The target was the bacterial UPF0310 protein ZPR_1565.

Target sequence: MKERGVQYWIIVASKDHVENGVGQGIAQACHGKVTPLKRMKKGDLVIYYSSKQTFGKPEKCQEFTALGKVSDDEIYQQQVSEDFCPSRRNIEFLQCKDTSILPLIDDLQFIQNKKRWGYPFRFGMLEINKHDFDLISSQMLQ

Starting minibinder sequence: DDEEVRQFLSMFENEDELYEFMEELVEELEEEMRQDDDDEDLEEDLEYFVEYFKKVAEIMGNEELFEEFLSLLE

Co-folded model of the target and the binder:
Amino acid sequence: MKERGVQYWIIVASKDHVENGVGQGIAQACHGKVTPLKRMKKGDLVIYYSSKQTFGKPEKCQEFTALGKVSDDEIYQQQVSEDFCPSRRNIEFLQCKDTSILPLIDDLQFIQNKKRWGYPFRFGMLEINKHDFDLISSQMLQ
Amino acid sequence: DDEEVRQFLSMFENEDELYEFMEELVEELEEEMRQDDDDEDLEEDLEYFVEYFKKVAEIMGNEELFEEFLSLLE
């Protein structure tokens, strides 16, 4: 049986939520659901994309805002509020700089319709190939 | 295609989670359209999701799912 290689993920969240997650060393996806997190494995690489600066507010961000590595295979739930108990995973975040997507759009292979480049991000989480991951991460890591 | 839809469906533990995704998506798109009434791209994204969930419902053999999605749009 062929072993699974490292996979590369984008998770979509507002920049303020990304900053909170980075401070705690965690990821959550798709409004805290468990099943999207089960798609990842220890050693996979994750980039956060933020379309907005603040959840629920219109101010644009349009940047890749965090970069990290899935540090283990544990998935756990943590109560945040009375009605919100998201599933989370541990992420080892790297020092990186926020990087605008705008100059990269034409070169990103997962964006097939460049006129509607934001559409894939509406799914909340997506797998990308190594080419796209390297393109983004090289800018984030300088 | 059909494999891409099956991978999308693997994001959900059950149909309730899929319905919650659809509700949240519509709420987000409608809120963004209220903030920018002239944004043609947002209306196009909504149209793509109508066709996408029609395909999802066909692949699942669940016509009720698509009707539930349309009911979110009024």

All structures and outcomes described here were computed, with nothing measured in a laboratory.

The first design was E20Y+E24S+L42G. In the binder's second helix, Glu20 formed a salt bridge with target Lys33 and Glu24 lay against target His31; Leu42, in the third helix, grazed target Arg122. This sequence was predicted to bind much more loosely than the start. No reliable pose emerged, perhaps because tyrosine cannot supply the charge for a salt bridge and glycine tends to destabilize helices.

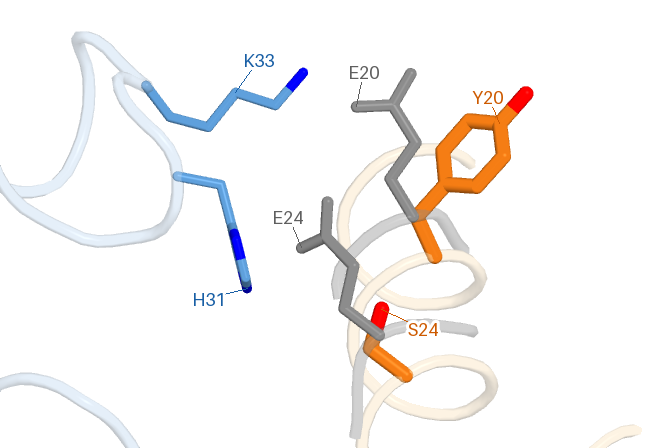
E20Y+E24S near target His31 and Lys33, with old side chains gray, new ones orange and target residues blue. The close-ups each come from a single predicted structure, whose polar contacts are dashed; the text counts only contacts that most of the models share.

F8W+E32R+D45E altered all three helices. Binder Phe8 contacted target Phe123, while binder Glu32 and Asp45 both paired with target Arg122, and Asp45 also with target Arg116. With these substitutions in place, modelled binding was far weaker, and the binder's placement was uncertain. An arginine facing Arg122 may have replaced attraction with repulsion.

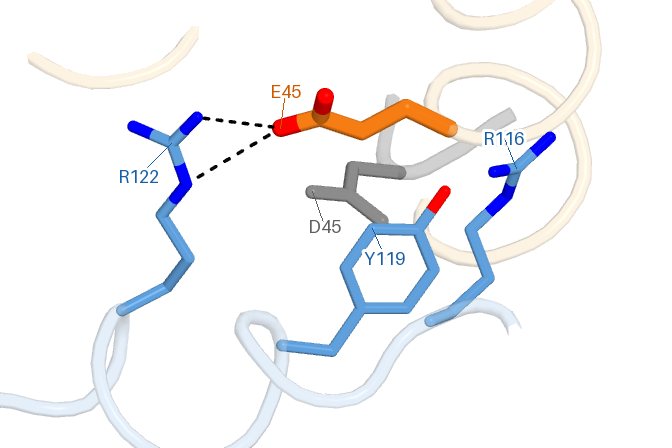
D45E beside target Arg116, Tyr119 and Arg122.

E32D+Y52V shortened the acid paired with target Arg122 and replaced a third-helix ring resting on target Phe123. The pair appeared to leave predicted affinity much lower, with no dependable pose. Aspartate kept the charge, so lost reach or lost aromatic packing was a plausible cause.

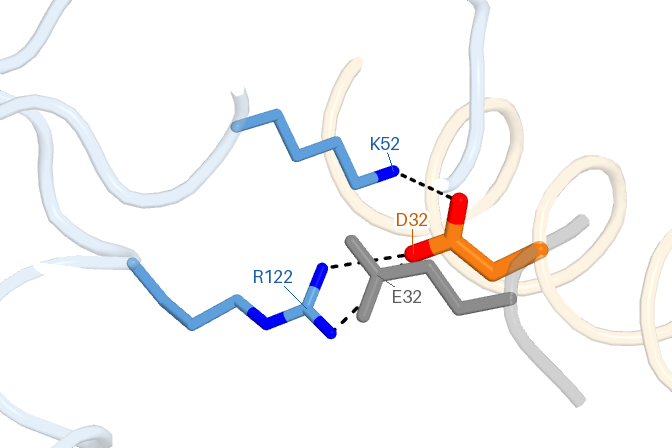
E32D with target Lys52 and Arg122.

E13W+E28V+E32Q removed three binder acids. Glu13, in the loop after the first helix, hydrogen-bonded through its backbone to target Thr35; Glu28, in the second helix, hydrogen-bonded to target His31; and Glu32 paired with target Arg122. All told, the variant was predicted to bind far more weakly. It had no trustworthy pose, possibly reflecting the loss of negative charge opposite a basic surface.

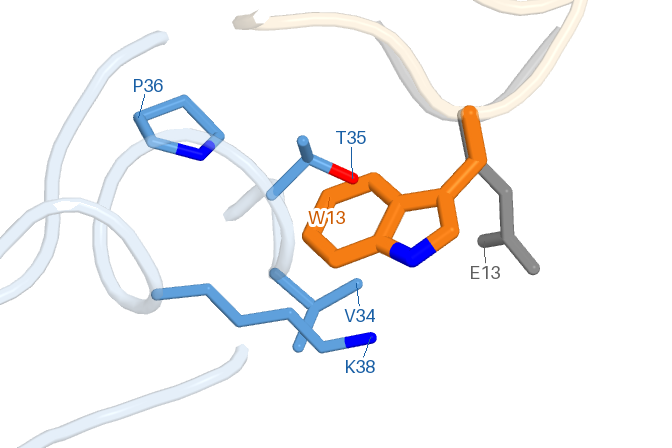
E13W, laid onto the earlier pose, near target Thr35, Pro36 and Lys38.

E13V+E17D+E24K changed the same loop residue, the binder's Glu24 beside target His31, and its second-helix Glu17, which skimmed target Lys33 and Thr35. Set against the best design so far, this was a much weaker binder in the prediction. Its position was unresolved, but a lysine near target Lys33 may have been repelled.

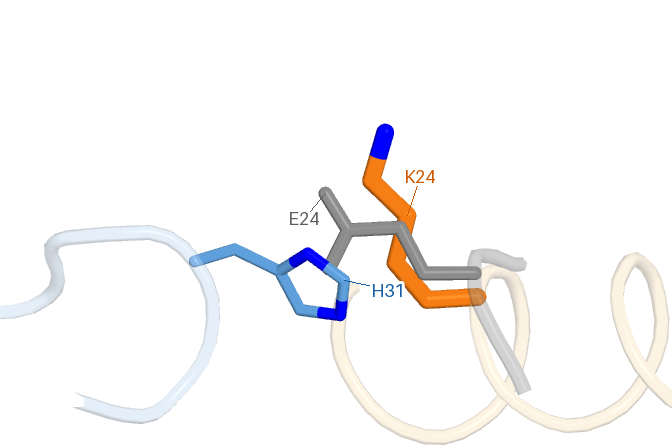
E24K beside target His31.

E13V+Y52V placed valines at the binder's contacts with target Thr35 and Phe123. The calculation suggested that this greatly diminished binding, and it gave no convincing pose. Each valine had appeared in an earlier design, but never alone, so their effects could not be separated.

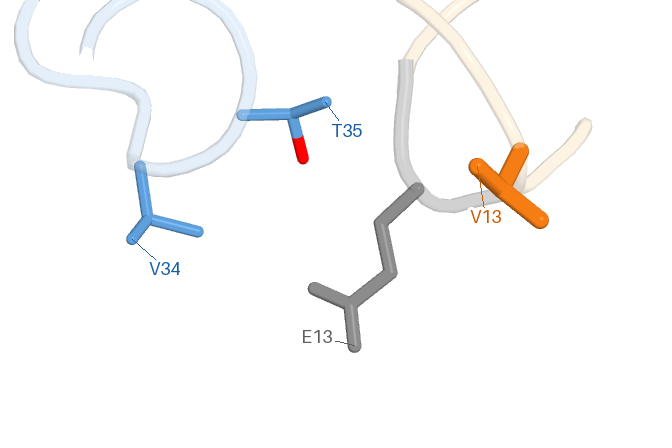
E13V, laid onto the earlier pose, near target Val34 and Thr35.

M11K+L29Q replaced two hydrophobic binder residues: first-helix Met11, against target Arg39, and second-helix Leu29, against target Arg122. The resulting sequence was expected to bind much more loosely and could not be placed reliably. Arginine's long stem can pack against nonpolar groups, so the polar replacements may have fitted poorly, especially the like-charged lysine.

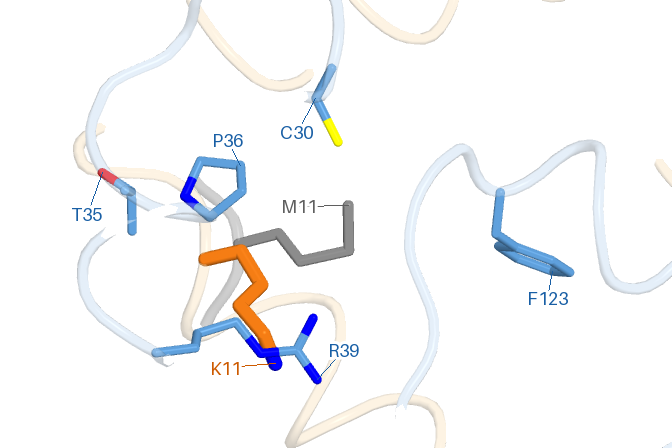
M11K, laid onto the earlier pose, among target Pro36, Arg39 and Phe123.

M11L+Y52F changed the binder's methionine at target Arg39 and its tyrosine at target Phe123. With both in place, predicted binding was about the same, and the starting design was retained. Leu11 touched target Pro36 as well as Arg39, and Phe52 still met Phe123. Preserving hydrophobic character and the aromatic ring probably preserved the fit.

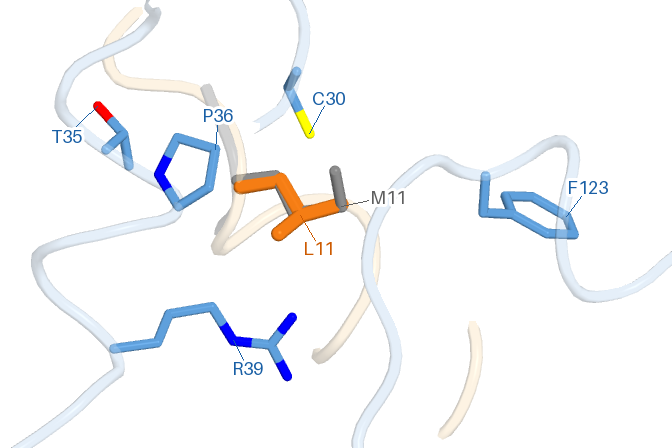
M11L among target Pro36, Arg39 and Phe123.

E13K+E24K+D45N reversed binder charges near target Thr35 and His31 and neutralized the aspartate bridging target Arg116 and Arg122. Computed affinity came out far lower, without a credible pose. Asparagine resembles aspartate in shape but cannot form salt bridges, and the added lysines may have compounded that loss.

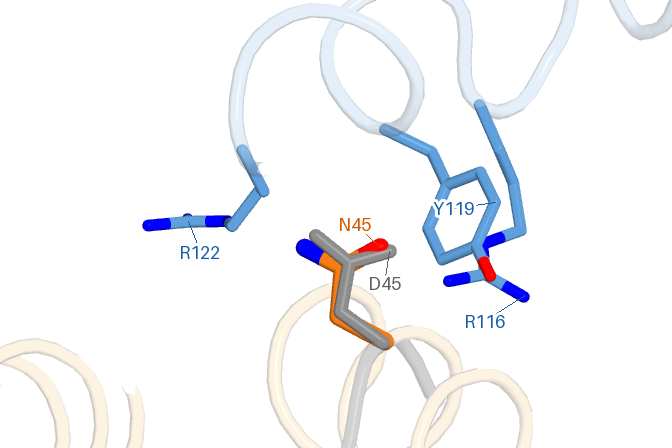
D45N, laid onto the earlier pose, beside target Arg116, Tyr119 and Arg122.

E17Y+E32Y+D45W put aromatic rings in place of binder Glu17, at the edge of target Lys33 and Thr35, and both acids paired with target Arg122. Overall, the variant was modelled as binding much more weakly, and its docking was uncertain. Rings can stack on arginine, but here they apparently could not replace the charge pairs.

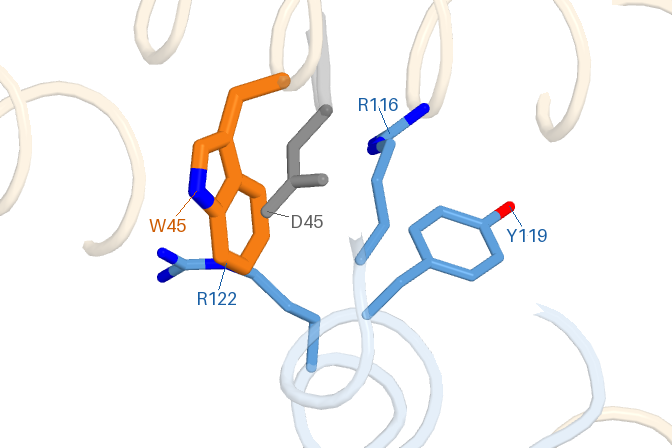
D45W, laid onto the earlier pose, beside target Arg116, Tyr119 and Arg122.

F12I+E13Q+F49K changed two binder loop residues at target Thr35, along with third-helix Phe49, which nestled against target Tyr119, Arg122 and Phe123. Compared with the best design so far, it was a far weaker predicted binder. No firm pose was found; a lysine among two rings and an arginine was a likely liability.

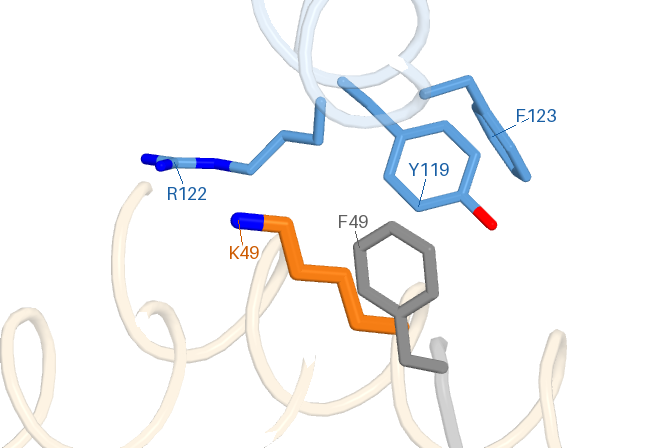
F49K, laid onto the earlier pose, near target Tyr119, Arg122 and Phe123.

E13A+E32K trimmed the binder's loop residue at target Thr35 and reversed the charge facing target Arg122. According to the prediction, this probably reduced binding severely, again leaving the pose undefined. Every design altering Glu32 had fared similarly, consistent with a useful salt bridge, although each carried other substitutions.

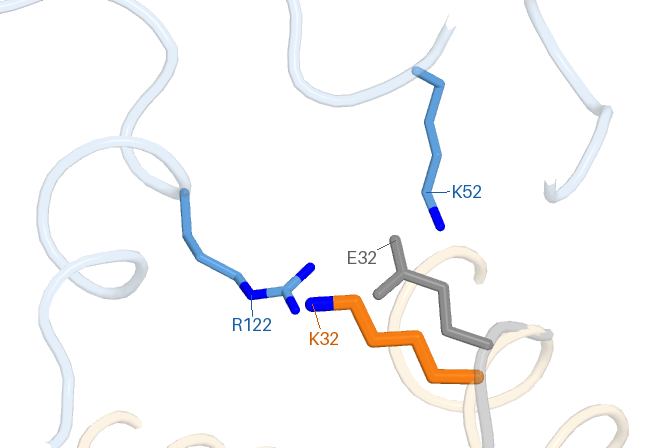
E32K, laid onto the earlier pose, with target Lys52 and Arg122.

F12V+D37E+Y48L involved binder Phe12, which brushed target Thr35; Asp37, a loop residue without a steady target contact; and third-helix Tyr48, which lay on target Arg116 and Tyr119. This sequence was predicted to bind more tightly and became the best design so far, carrying all three substitutions forward. Val12, Glu37 and Leu48 largely repeated their predecessors' contacts. Elsewhere, binder Glu17 gained a hydrogen bond to target Thr35, and binder Glu24 a salt bridge to target Lys33. The smaller side chains may have let the binder settle better, though no single substitution could be credited.

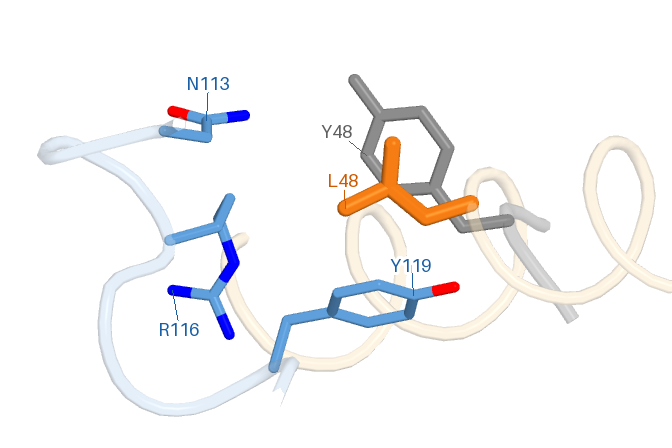
Y48L beside target Asn113, Arg116 and Tyr119.

F8A+E17M removed the binder's ring at target Phe123 and its newly gained hydrogen bond to target Thr35. With these in place, expected binding was much weaker than for the best design so far, and no reliable pose remained. Alanine probably left a packing gap, while methionine was a poor substitute for a polar partner.

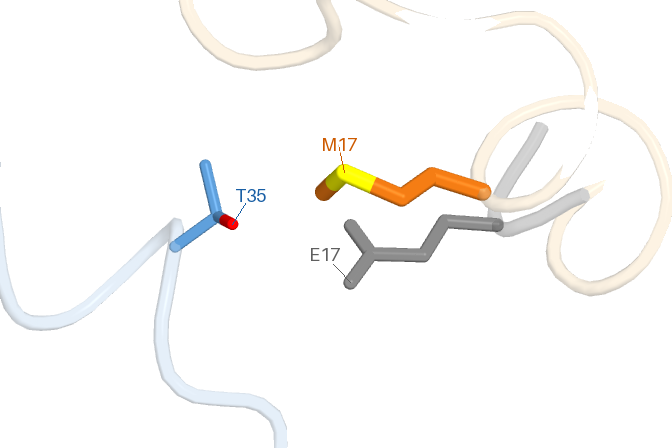
E17M, laid onto the earlier pose, near target Thr35.

L29F+D41Q+F49M changed binder Leu29, against target Arg122; third-helix Asp41, salt-bridged to target Arg116; and Phe49, against target Tyr119, Arg122 and Phe123. The combination seemed to leave predicted affinity far lower. Phe29 hardly reached Arg122, Gln41 hydrogen-bonded to Arg116 without the charge pairing, and Met49 packed only on Tyr119. Binder Leu25 gained contact with Phe123, but binder Glu44 lost contact with Arg116. A weakened hold on the two arginines may have been responsible.

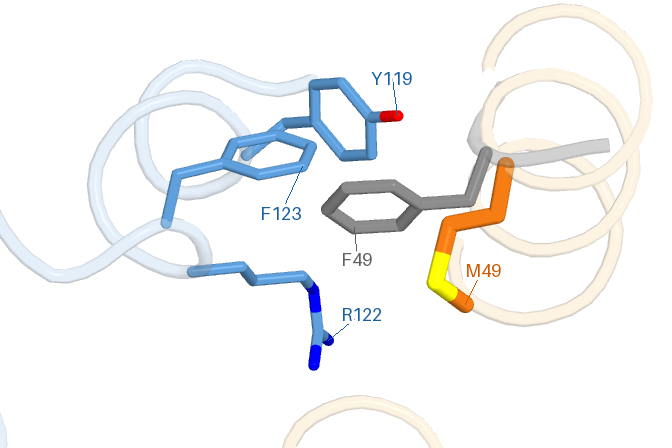
F49M beside target Tyr119, Arg122 and Phe123.

E24V+L42M replaced binder Glu24, which touched target His31 and paired with target Lys33, and binder Leu42, which grazed target Arg116 and Arg122. Taken as a whole, the variant was predicted to bind more weakly. Met42 remained peripheral, and binder Asp45 gained packing against Arg122. Val24 still touched His31 but lost the salt bridge, the likeliest cost.

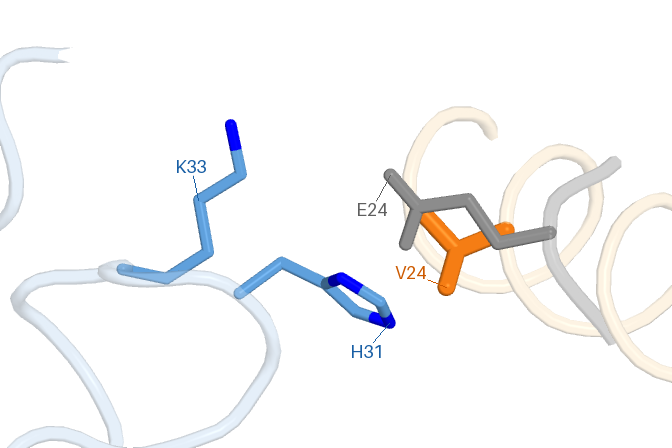
E24V beside target His31 and Lys33.

F49M+Y52F changed the binder's Phe49, against target Tyr119, Arg122 and Phe123, and its Tyr52, against Phe123. Set against the best design so far, this was a much stronger predicted binder, and both substitutions were carried forward. Met49 made a backbone hydrogen bond to Tyr119, Phe52 stayed on Phe123, and binder Leu29 left Arg122. In the first helix, binder Arg6 gained a salt bridge to target Glu127, while binder Gln7 hydrogen-bonded to target Arg39 and the Glu127 backbone. A flexible methionine and a ring without its hydroxyl may together have allowed this seating. Neither substitution had brought a predicted gain with its earlier partners, so context evidently mattered.

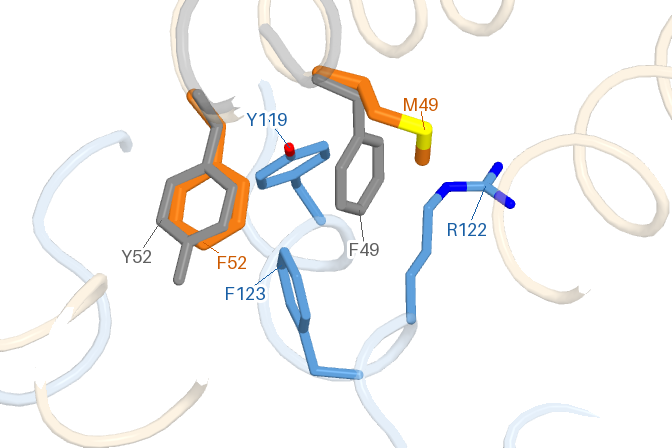
F49M+Y52F beside target Tyr119, Arg122 and Phe123.

Q7R+E13L+E17D altered binder Gln7, bonded to target Arg39 and Glu127; Glu13, now touching target Thr35 and paired with target Lys38; and Glu17, bonded to Thr35. The calculation indicated that this likely diminished binding greatly. The pose shifted: Arg7 had no steady contact, Leu13 merely leaned on Lys38, and binder Arg6 lost Glu127. Asp17 kept the Thr35 bond and gained a salt bridge to Arg39, but this and new contacts elsewhere apparently could not offset the loosened first helix and loop.

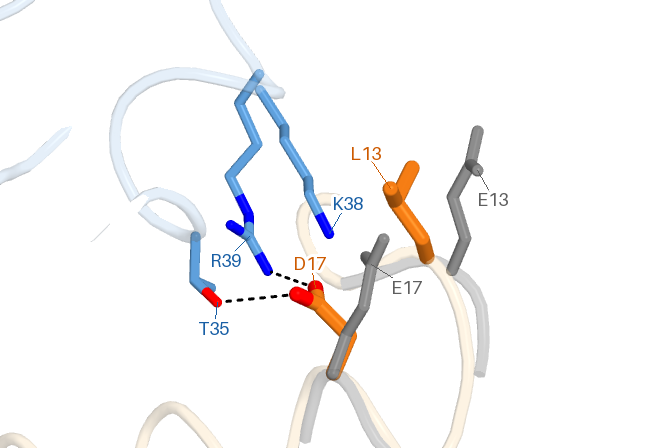
E13L+E17D near target Thr35, Lys38 and Arg39, with the old binder laid onto the new pose.

The best design overall was therefore F12V+D37E+Y48L+F49M+Y52F, with a confidently modelled interface and much stronger predicted binding than the start.

Final sequence: DDEEVRQFLSMVENEDELYEFMEELVEELEEEMRQDEDDEDLEEDLELMVEFFKKVAEIMGNEELFEEFLSLLE

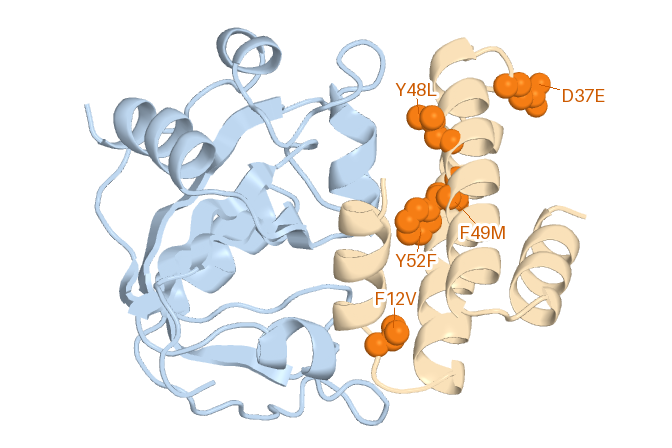
The final complex, with the target pale blue, the binder pale orange and side chains differing from the start as orange spheres.

For this target, the predictions favored a hydrophobic core flanked by acids. Binder Phe8, Met11, Leu25 and Phe52 gathered around target Phe123, with Leu48 and Met49 at target Tyr119 and Phe21 against target Cys30 and Lys33. These positions suited nonpolar side chains, though larger was not always better: leucine and methionine served at 48 and 49, while the favored designs kept rings at 8 and 52.

Around that core, binder Glu32, Asp41, Glu44 and Asp45 met the target's Lys115, Arg116 and Arg122 cluster, Glu20 and Glu24 met target Lys33, and Glu13 met target Lys38. Hydrogen bonds joined binder Glu17 to target Thr35, Glu28 to target His31, and Gln7 and Ser10 to target Arg39. A positive charge was suitable at binder position 6, opposite target Glu127. Although substitutions were only tested in combination, the predictions argued against neutralizing or reversing the interface acids, putting lysine into the core, or shrinking the rings at target Phe123 to alanine or valine.